Researcher: The starting design is a 93-residue minibinder with this sequence: MSRSEDDRIMARLALYDLRRLVRYLRREARRLARRGGSGEERAEEYRELMRMALAAAEEIERRLEESDGEPRLSPEEERRIRAIYARLRRIER

Its target is ribosomal RNA small subunit methyltransferase E from Alphaproteobacteria: MKFVPRLFVDDMLGAGVEIEISKAHCHYLFNVLRLEKGESFLAFDGKNGEWRIEIIEASKKHGVGKCATQTRAQDTLPNLTLYFAPIKGHRNDAIIEKATELGAAHIVPIITEHTIVRKTNTEKMRQIVIEAAQQCERLCVPQIHEPISLEQLLANLDKNQTIIFADEAGEGHFDAHSLANASESIGLLVGPEGGFSSSEREMIRDCKQAIATSFGKRILRADTATYAGLTLIQALWGDWKKQT

Co-folded model of the target and the binder:
Amino acid sequence: MKFVPRLFVDDMLGAGVEIEISKAHCHYLFNVLRLEKGESFLAFDGKNGEWRIEIIEASKKHGVGKCATQTRAQDTLPNLTLYFAPIKGHRNDAIIEKATELGAAHIVPIITEHTIVRKTNTEKMRQIVIEAAQQCERLCVPQIHEPISLEQLLANLDKNQTIIFADEAGEGHFDAHSLANASESIGLLVGPEGGFSSSEREMIRDCKQAIATSFGKRILRADTATYAGLTLIQALWGDWKKQT
Amino acid sequence: MSRSEDDRIMARLALYDLRRLVRYLRREARRLARRGGSGEERAEEYRELMRMALAAAEEIERRLEESDGEPRLSPEEERRIRAIYARLRRIER
Repeated sequence: MKFVPRLFVDDMLGAGVEIEISKAHCHYLFNVLRLEKGESFLAFDGKNGEWRIEIIEASKKHGVGKCATQTRAQDTLPNLTLYFAPIKGHRNDAIIEKATELGAAHIVPIITEHTIVRKTNTEKMRQIVIEAAQQCERLCVPQIHEPISLEQLLANLDKNQTIIFADEAGEGHFDAHSLANASESIGLLVGPEGGFSSSEREMIRDCKQAIATSFGKRILRADTATYAGLTLIQALWGDWKKQT
Repeated sequence: MSRSEDDRIMARLALYDLRRLVRYLRREARRLARRGGSGEERAEEYRELMRMALAAAEEIERRLEESDGEPRLSPEEERRIRAIYARLRRIER
């Protein structure tokens, strides 16, 4: 069968490697889909590309697969980070899912003065990005980081990272030229629904690596600002850009 | 990971796998249609299966988006997915 399921696995994949198939994956592959010994699925581990896995043991609760052939060599994504203030409900999950589809390599929750959701479920977020990576057929899963404060972010920035700050006050302009010539990594910083405080805005403006940007004259909700910002970064700097 | 989280992981895996299948079937149907002759008859088999897969994915997505929704695939949802895969095996023989 030409179409087979595609799964992320925690195992290190490689020629001839055997993997134990997780309980959830066994239920899906062997009970729901009724795949059998000798049939295959695709797996990726985020590090060693995508492999065709031959099923060598199949039962409802246990399974073993063997890496047969590499179907896609590992790629690398632009070093794009989303820094976002968590929000309530499924809109938060949508931000993480869509950031994965748009090619974010890192997702970092930022705790600010006006952030309502101050505690995150990192395991849930990791599962969301795994599912999104499986669906959009990317070869790696975004790294989900533990939450940090805005102060910690700004104090510990990699010297080669440019921060695009989505400033709802509208003091900056989106500068395609500056973005196209940005350094080796870009972070998009999106604030909470209530915006950044005055002191927080001062800290960001004092950061040499931060570029204040307005996404037009209309106020964008946090999720809309995220999608717009990641799209523009990918188009002007990232993997949507034509090679010259 | 709790039992409820495992059930949700599997249901979302099935949803996204169905979305991948819809794209695959659409692509194959277009390829077969361009060949002409009996290729169009085969292309329609792929389009019919694509519509079945899309309908299954939309129903699962709608249910999972309910705040009180059960995270598990229902037995009916599992049977629909299984029937889709069985049909796929037949048309690709």

How does the binder sit?

Modeller: All structures and outcomes here are computed, with no binding measurements behind them. The binder uses helices 1 and 3. On helix 1, M10, L13 and D17 gather around target Y28, R12 and Y16 lie against target E131, and R20 forms a salt bridge with target E137. On helix 3, E78, I81 and R82 meet target V32, while R89 pairs with target E39. Both helices enclose F3 in the target's N-terminal loop.

Researcher: Each trial is compared with the parent, the best design so far. Can you tell me whether R12Y+L21E in the binder damages the interface?

Modeller: Yes, predicted binding suffers greatly. In the parent, R12 touches target E131 and L21 rests against target F3. The variant cannot be placed reliably, so its contacts are unknown. Burying a carboxylate beside a phenyl ring could be costly, but the two substitutions are not separated.

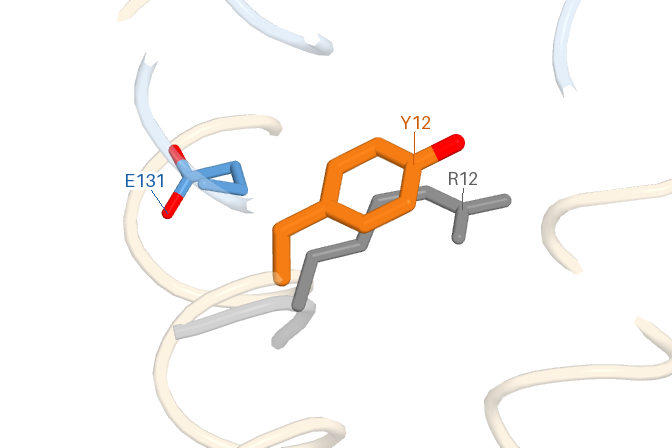
R12Y is shown near target E131, with the old side chain gray, the new one orange and the target residue blue. Each close-up shows one of several predicted models, with close polar atoms joined by dashes; the description keeps to bonds found in a majority of the models.

Researcher: Would R12Q+D17N outcompete the parent for the target?

Modeller: Yes, it is predicted to, and it becomes the parent. Q12 retains the contact with target E131. D17 hydrogen-bonds to target Y28, whereas N17 bonds to the backbone of target R6, and binder Y16 gains hydrogen bonds to target R6 and the Q134 backbone. An amide can donate hydrogen bonds as well as accept them, which may suit this site, though neither substitution can be credited alone.

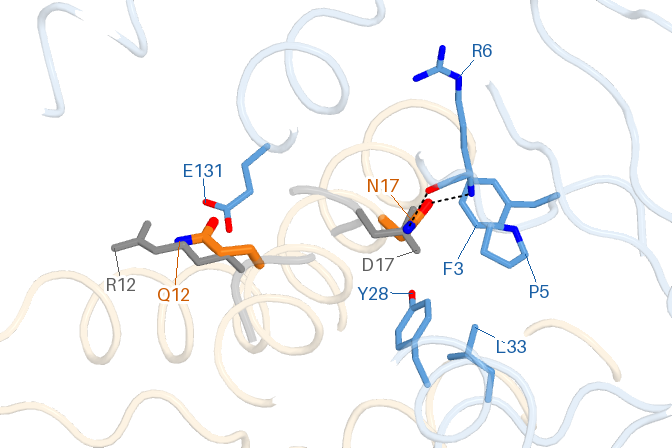
R12Q+D17N is shown with target P5, R6, Y28 and E131.

Researcher: True or false: E5M+M10V changes binding very little.

Modeller: False; predicted binding improves, and this pair is carried forward too. E5 has no stable partner, but M5 reaches target Q127. V10 keeps the old methionine's contacts with target H27 and Y28 and adds A24, which binder I9 now touches as well. Binder A14 and Y24 lose contact with target Y28 and K2, respectively. Broader nonpolar coverage of the target's helices may explain the joint gain.

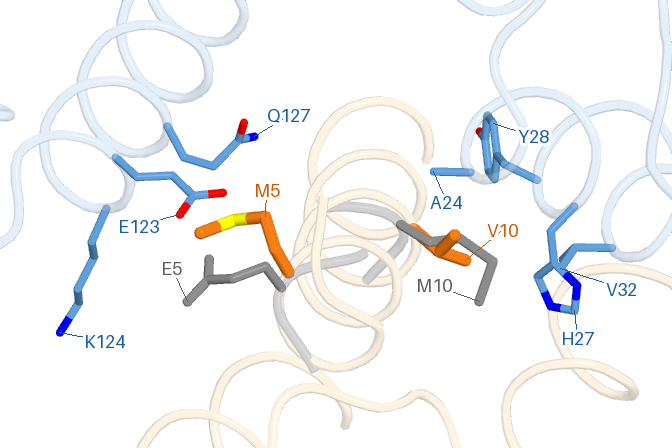
E5M+M10V is shown with target A24, H27, Y28 and Q127.

Researcher: Is binding diminished in the Y24R+L88S variant?

Modeller: No, it is predicted to be about the same, so the parent stays. R24 touches target F3 as the tyrosine does and adds a hydrogen bond to the target's M1 backbone. Serine at 88 gives up leucine's contact with F3. These changes may offset each other, or each may matter little.

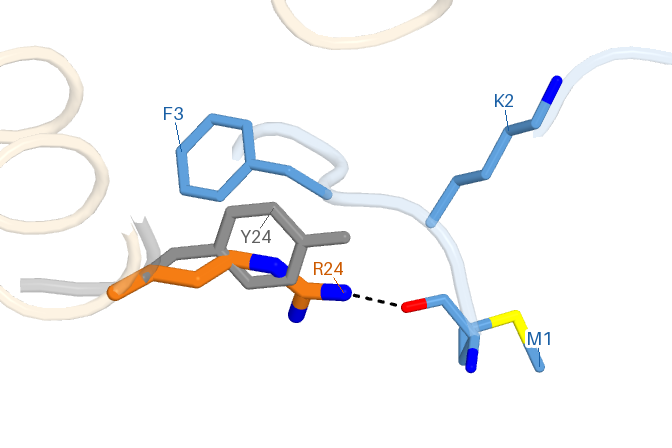
Y24R is shown with target M1, K2 and F3.

Researcher: Is Y16E+N17Y predicted to strengthen or weaken binding?

Modeller: To weaken it greatly. In the parent, Y16 hydrogen-bonds to target R6, E137 and the Q134 backbone, and N17 to target Y28 and the R6 backbone. E16 bonds to target Q134 but brings its negative charge near target E131, while Y17 lies against target F3 and P5 without hydrogen bonds. Dismantling this polar network probably contributes, along with charge repulsion.

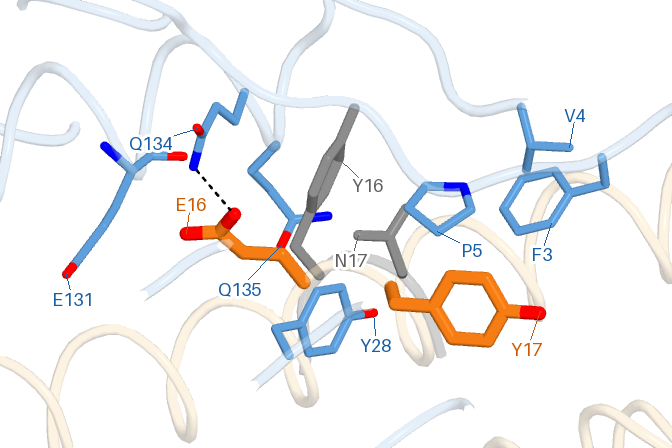
Y16E+N17Y is shown with target F3, P5, Y28, E131 and Q134.

Researcher: Does L88M+E92P reduce the binder's affinity?

Modeller: No, computed affinity is left much as it is, and the parent stands. Methionine takes over leucine's contact with target F3, a conservative hydrophobic exchange. E92 only grazes target K2 and F3, so little is lost when P92 makes no lasting contact. So near the chain's end, proline presumably has little helix to disrupt.

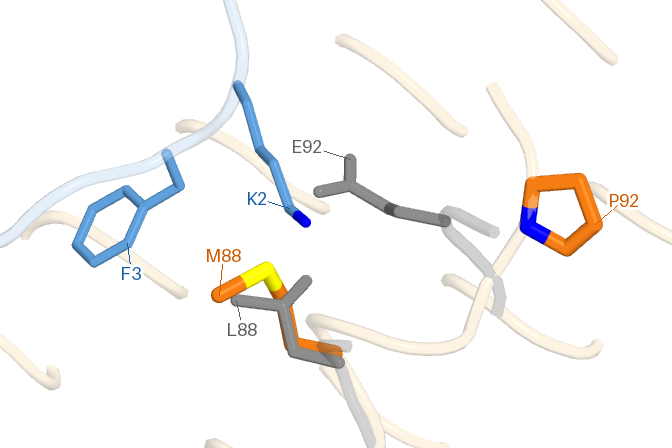
L88M+E92P is shown with target K2 and F3.

Researcher: Does R82S+R89K damage the interface?

Modeller: No, binding is expected to hold, with no gain to carry forward. R82 hydrogen-bonds to the backbone of target N31 and V32 but sits near the positively charged target R34. S82 keeps only the V32 bond, and relief from repulsion may compensate. K89 preserves the salt bridge with target E39 while losing arginine's bond to the R34 backbone.

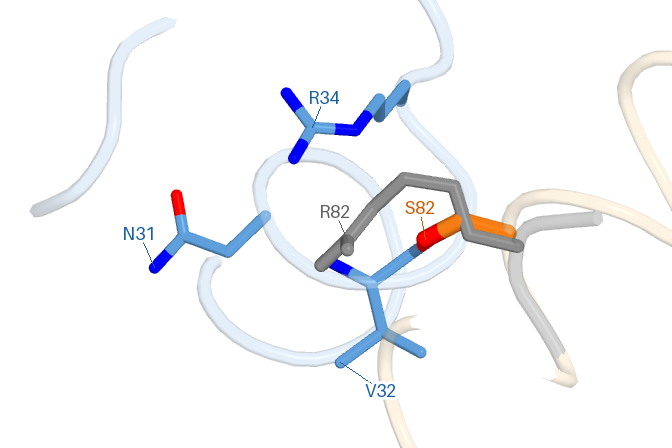
R82S is shown with target N31, V32 and R34.

Researcher: Would R82Q+Y85E outcompete the parent?

Modeller: Plausibly not; they are modelled as evenly matched. Q82 reproduces arginine's backbone hydrogen bonds to target N31 and V32 without the charge. Y85 touches target F3 and L33, whereas E85 touches only L33, and binder E78 loses its bond to target H27. This part of helix 3 appears to tolerate some lost contact.

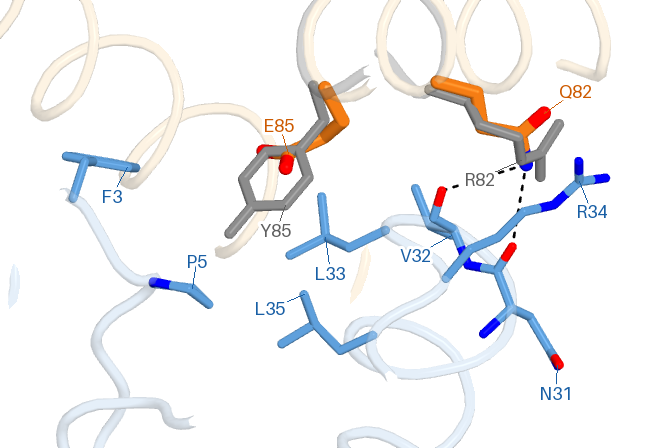
R82Q+Y85E is shown with target F3, N31, V32, L33 and R34.

Researcher: True or false: R8L+R20N makes little difference to binding.

Modeller: False; predicted binding deteriorates. R8 forms a salt bridge with target E131, while L8 finds no steady partner. R20 stretches along target F3 and R6, bonds to the V4 backbone and pairs with E137; the shorter N20 keeps only the F3 contact. Losing positive charges opposite the target's glutamates is a plausible cause, though each arginine's share is unknown.

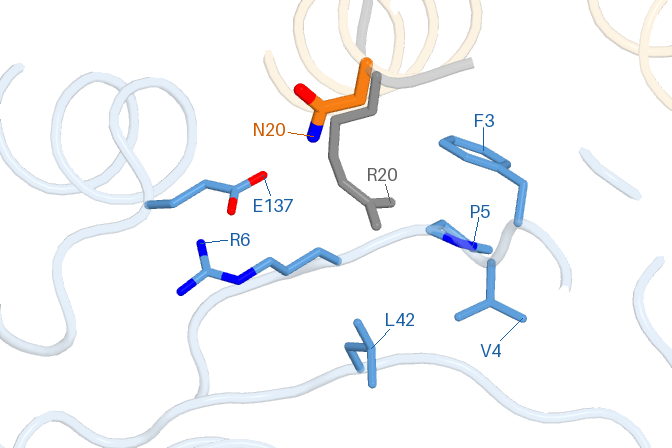
R20N is shown with target F3, V4, R6 and E137.

Researcher: Is binding diminished with D6E+R82S?

Modeller: No, modelled binding stays level with the parent's. E6 touches target A24 just as D6 does, with the same charge on a longer side chain. S82 again holds the backbone of target V32 and releases N31, supporting the idea that arginine is dispensable here.

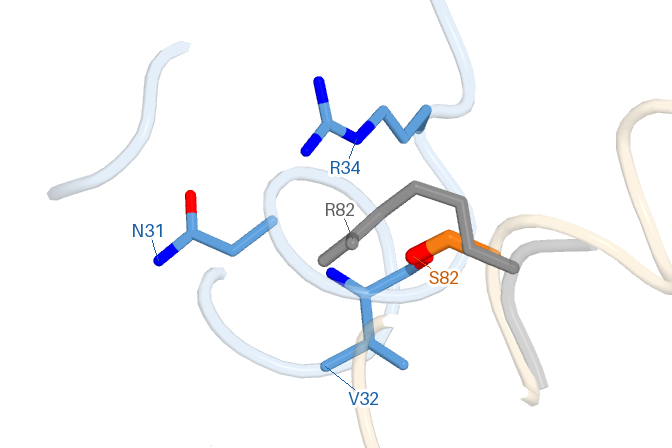
R82S is shown beside target N31, V32 and R34.

Researcher: Should we expect M5N+R82Y to strengthen or weaken binding?

Modeller: Neither; predicted binding stays about the same. N5 only brushes target Q127, where M5 makes steady contact. Y82 leans on target R34 but lacks arginine's backbone hydrogen bonds. Unless the effects cancel, neither those bonds nor the methionine contact is essential, which cautions against crediting M5 alone for the earlier gain.

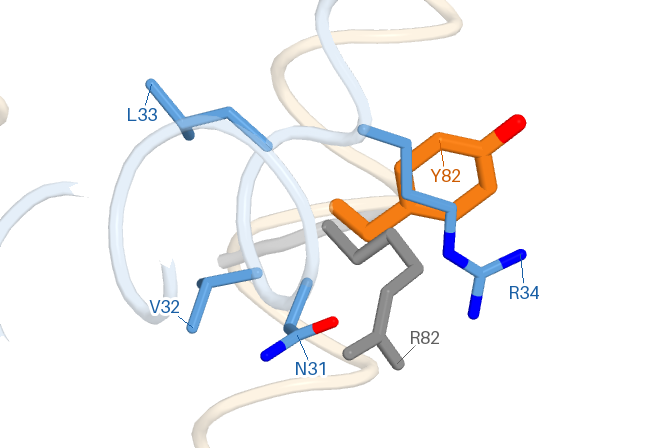
R82Y is shown with target N31, V32, L33 and R34.

Researcher: Does N17W+R20E reduce affinity for the target?

Modeller: Yes, predicted affinity falls sharply. W17 touches target F3 and L33 but loses asparagine's bonds to target Y28 and the R6 backbone. E20 puts a negative charge beside target E137, where arginine forms a salt bridge. Binder Y16 also loses its bonds to target R6 and E137. Added bulk and charge reversal together seem to disturb the neighbouring network.

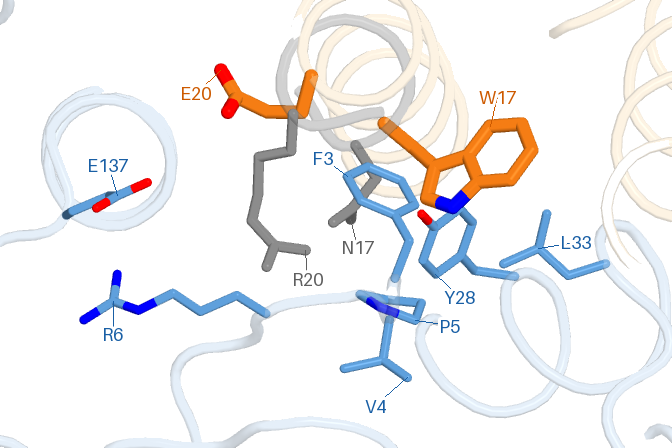
N17W+R20E is shown with target F3, R6, Y28, L33 and E137.

Researcher: Can you say whether A14G+R89Y harms the interface?

Modeller: It likely does not; computed binding is about equal to the parent's. Alanine and glycine at 14 both just skim target Y28. Y89 exchanges the salt bridge with target E39 for a hydrogen bond and drops the bond to the target's R34 backbone. A neutral donor appears sufficient there.

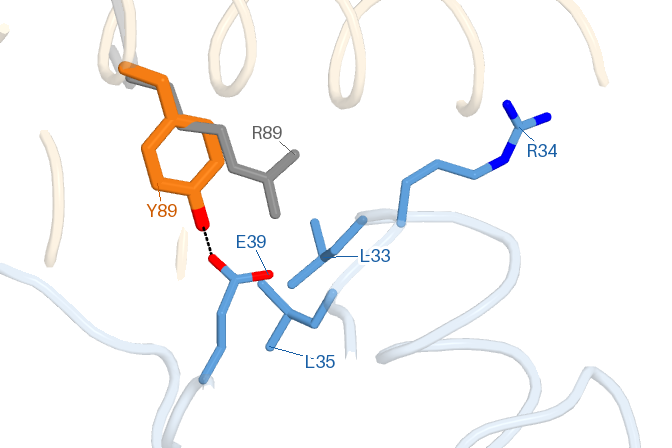
R89Y is shown with target R34 and E39.

Researcher: Would Q12V+L88Q beat the parent in competition for the target?

Modeller: Probably not; the predictions put them level. V12 lies against target E131 as glutamine does, suggesting that this contact needs no amide. Q88 scarcely reaches leucine's partner, target F3, and binder I9 slips off target Q127. As with serine, a polar residue at 88 seems tolerable.

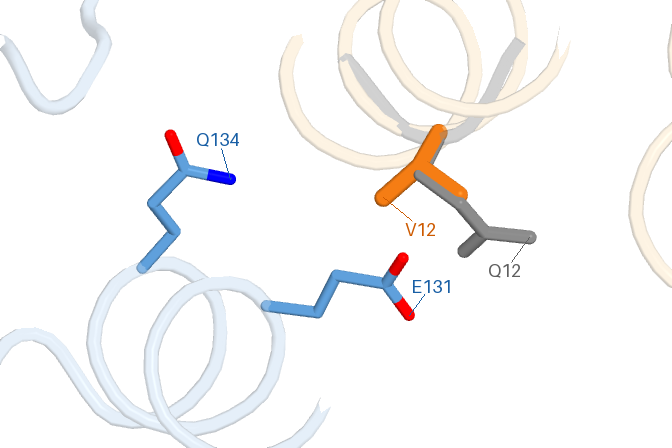
Q12V is shown with target E131 and Q134.

Researcher: True or false: Q12H+L21I changes binding very little.

Modeller: True, as predicted. H12 keeps the contact with target E131, and I21 keeps the one with target F3. Isoleucine preserves the hydrocarbon surface at 21, which may be why this pair fares so differently from the one containing L21E. Added contacts elsewhere, including binder Y85 with target P5, bring no evident benefit.

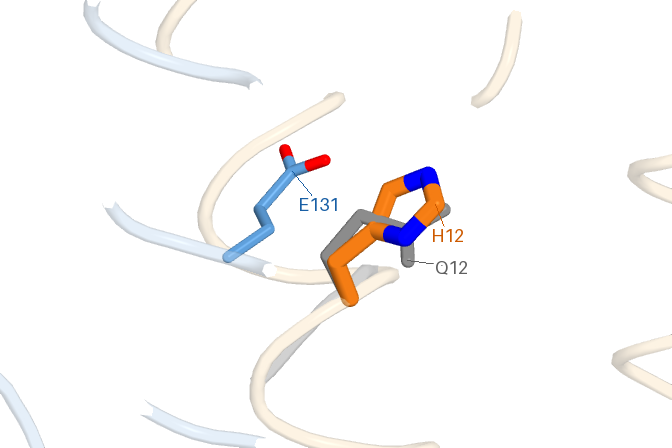
Q12H is shown with target E131.

Researcher: Is binding diminished by D6E+L21I?

Modeller: No, it is predicted to be essentially unchanged. D6 touches target A24, while E6 here meets neighbouring K23, without forming a salt bridge. I21 again stands in for leucine against target F3. Both substitutions conserve side-chain chemistry, which fits the outcome.

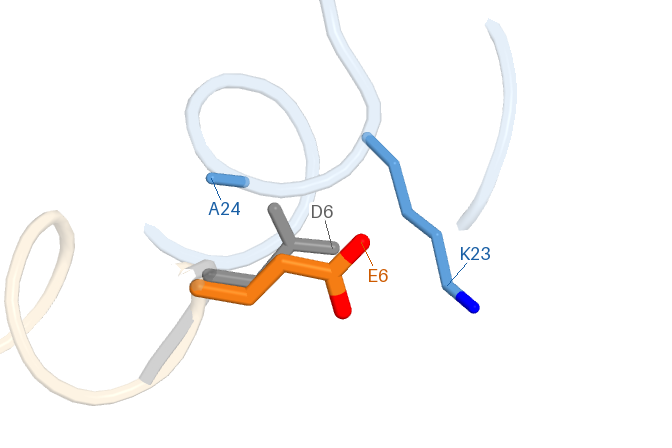
D6E is shown with target K23 and A24.

Researcher: Is Q12F+R31E predicted to strengthen or weaken binding?

Modeller: Neither; expected binding is about the same, and the parent stays. F12 retains the contact with target E131 and adds Q134, while neither residue at binder position 31 engages the target steadily. Since an aromatic ring is tolerated at 12, L21E looks the likelier cause of the first trial's loss, although that trial has a different parent.

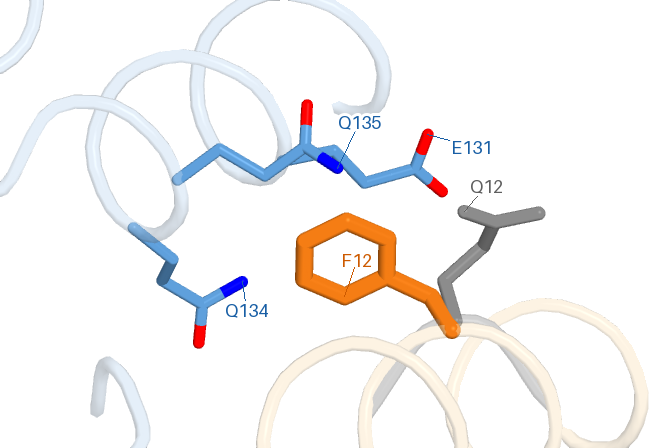
Q12F is shown with target E131, Q134 and Q135.

Researcher: Which design is best overall?

Modeller: The one carrying E5M+M10V+R12Q+D17N, which is predicted to bind far better than the start and has a confidently modelled interface: MSRSMDDRIVAQLALYNLRRLVRYLRREARRLARRGGSGEERAEEYRELMRMALAAAEEIERRLEESDGEPRLSPEEERRIRAIYARLRRIER

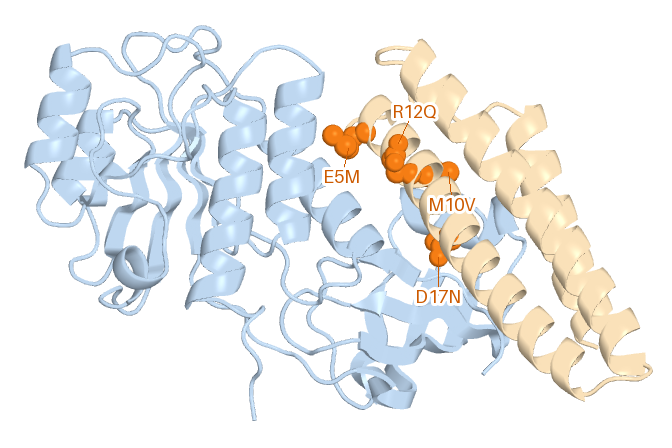
The final complex is shown with the target pale blue, the binder pale orange and the side chains that differ from the start as orange spheres.

Researcher: What does this target want from a binder?

Modeller: The predictions favor a polar core on binder helix 1. Tyrosine at 16 bonds to target R6, Q134 and E137, a compact amide at 17 bonds to target Y28 and the R6 backbone, and arginine at 20 reaches target E137 and the V4 backbone. Binder R8 may help by pairing with target E131. Around that core, they favor nonpolar contact: binder I9, V10 and L13 along the target helix bearing A24 and Y28, and leucine or isoleucine at 21 against target F3.

Binder position 12 accepts varied neutral side chains. Helix 3 touches the target too, yet the substitutions tried at 82, 85, 88, 89 and 92 leave predicted binding about the same.

The predictions argue against acidic residues at binder positions 16 and 20, near the target's glutamates, and at 21, beside its F3. They also disfavor bulky aromatics at 17 and removing the arginines at 8 and 20 together. Because every trial pairs two substitutions, these preferences for individual positions remain inferences.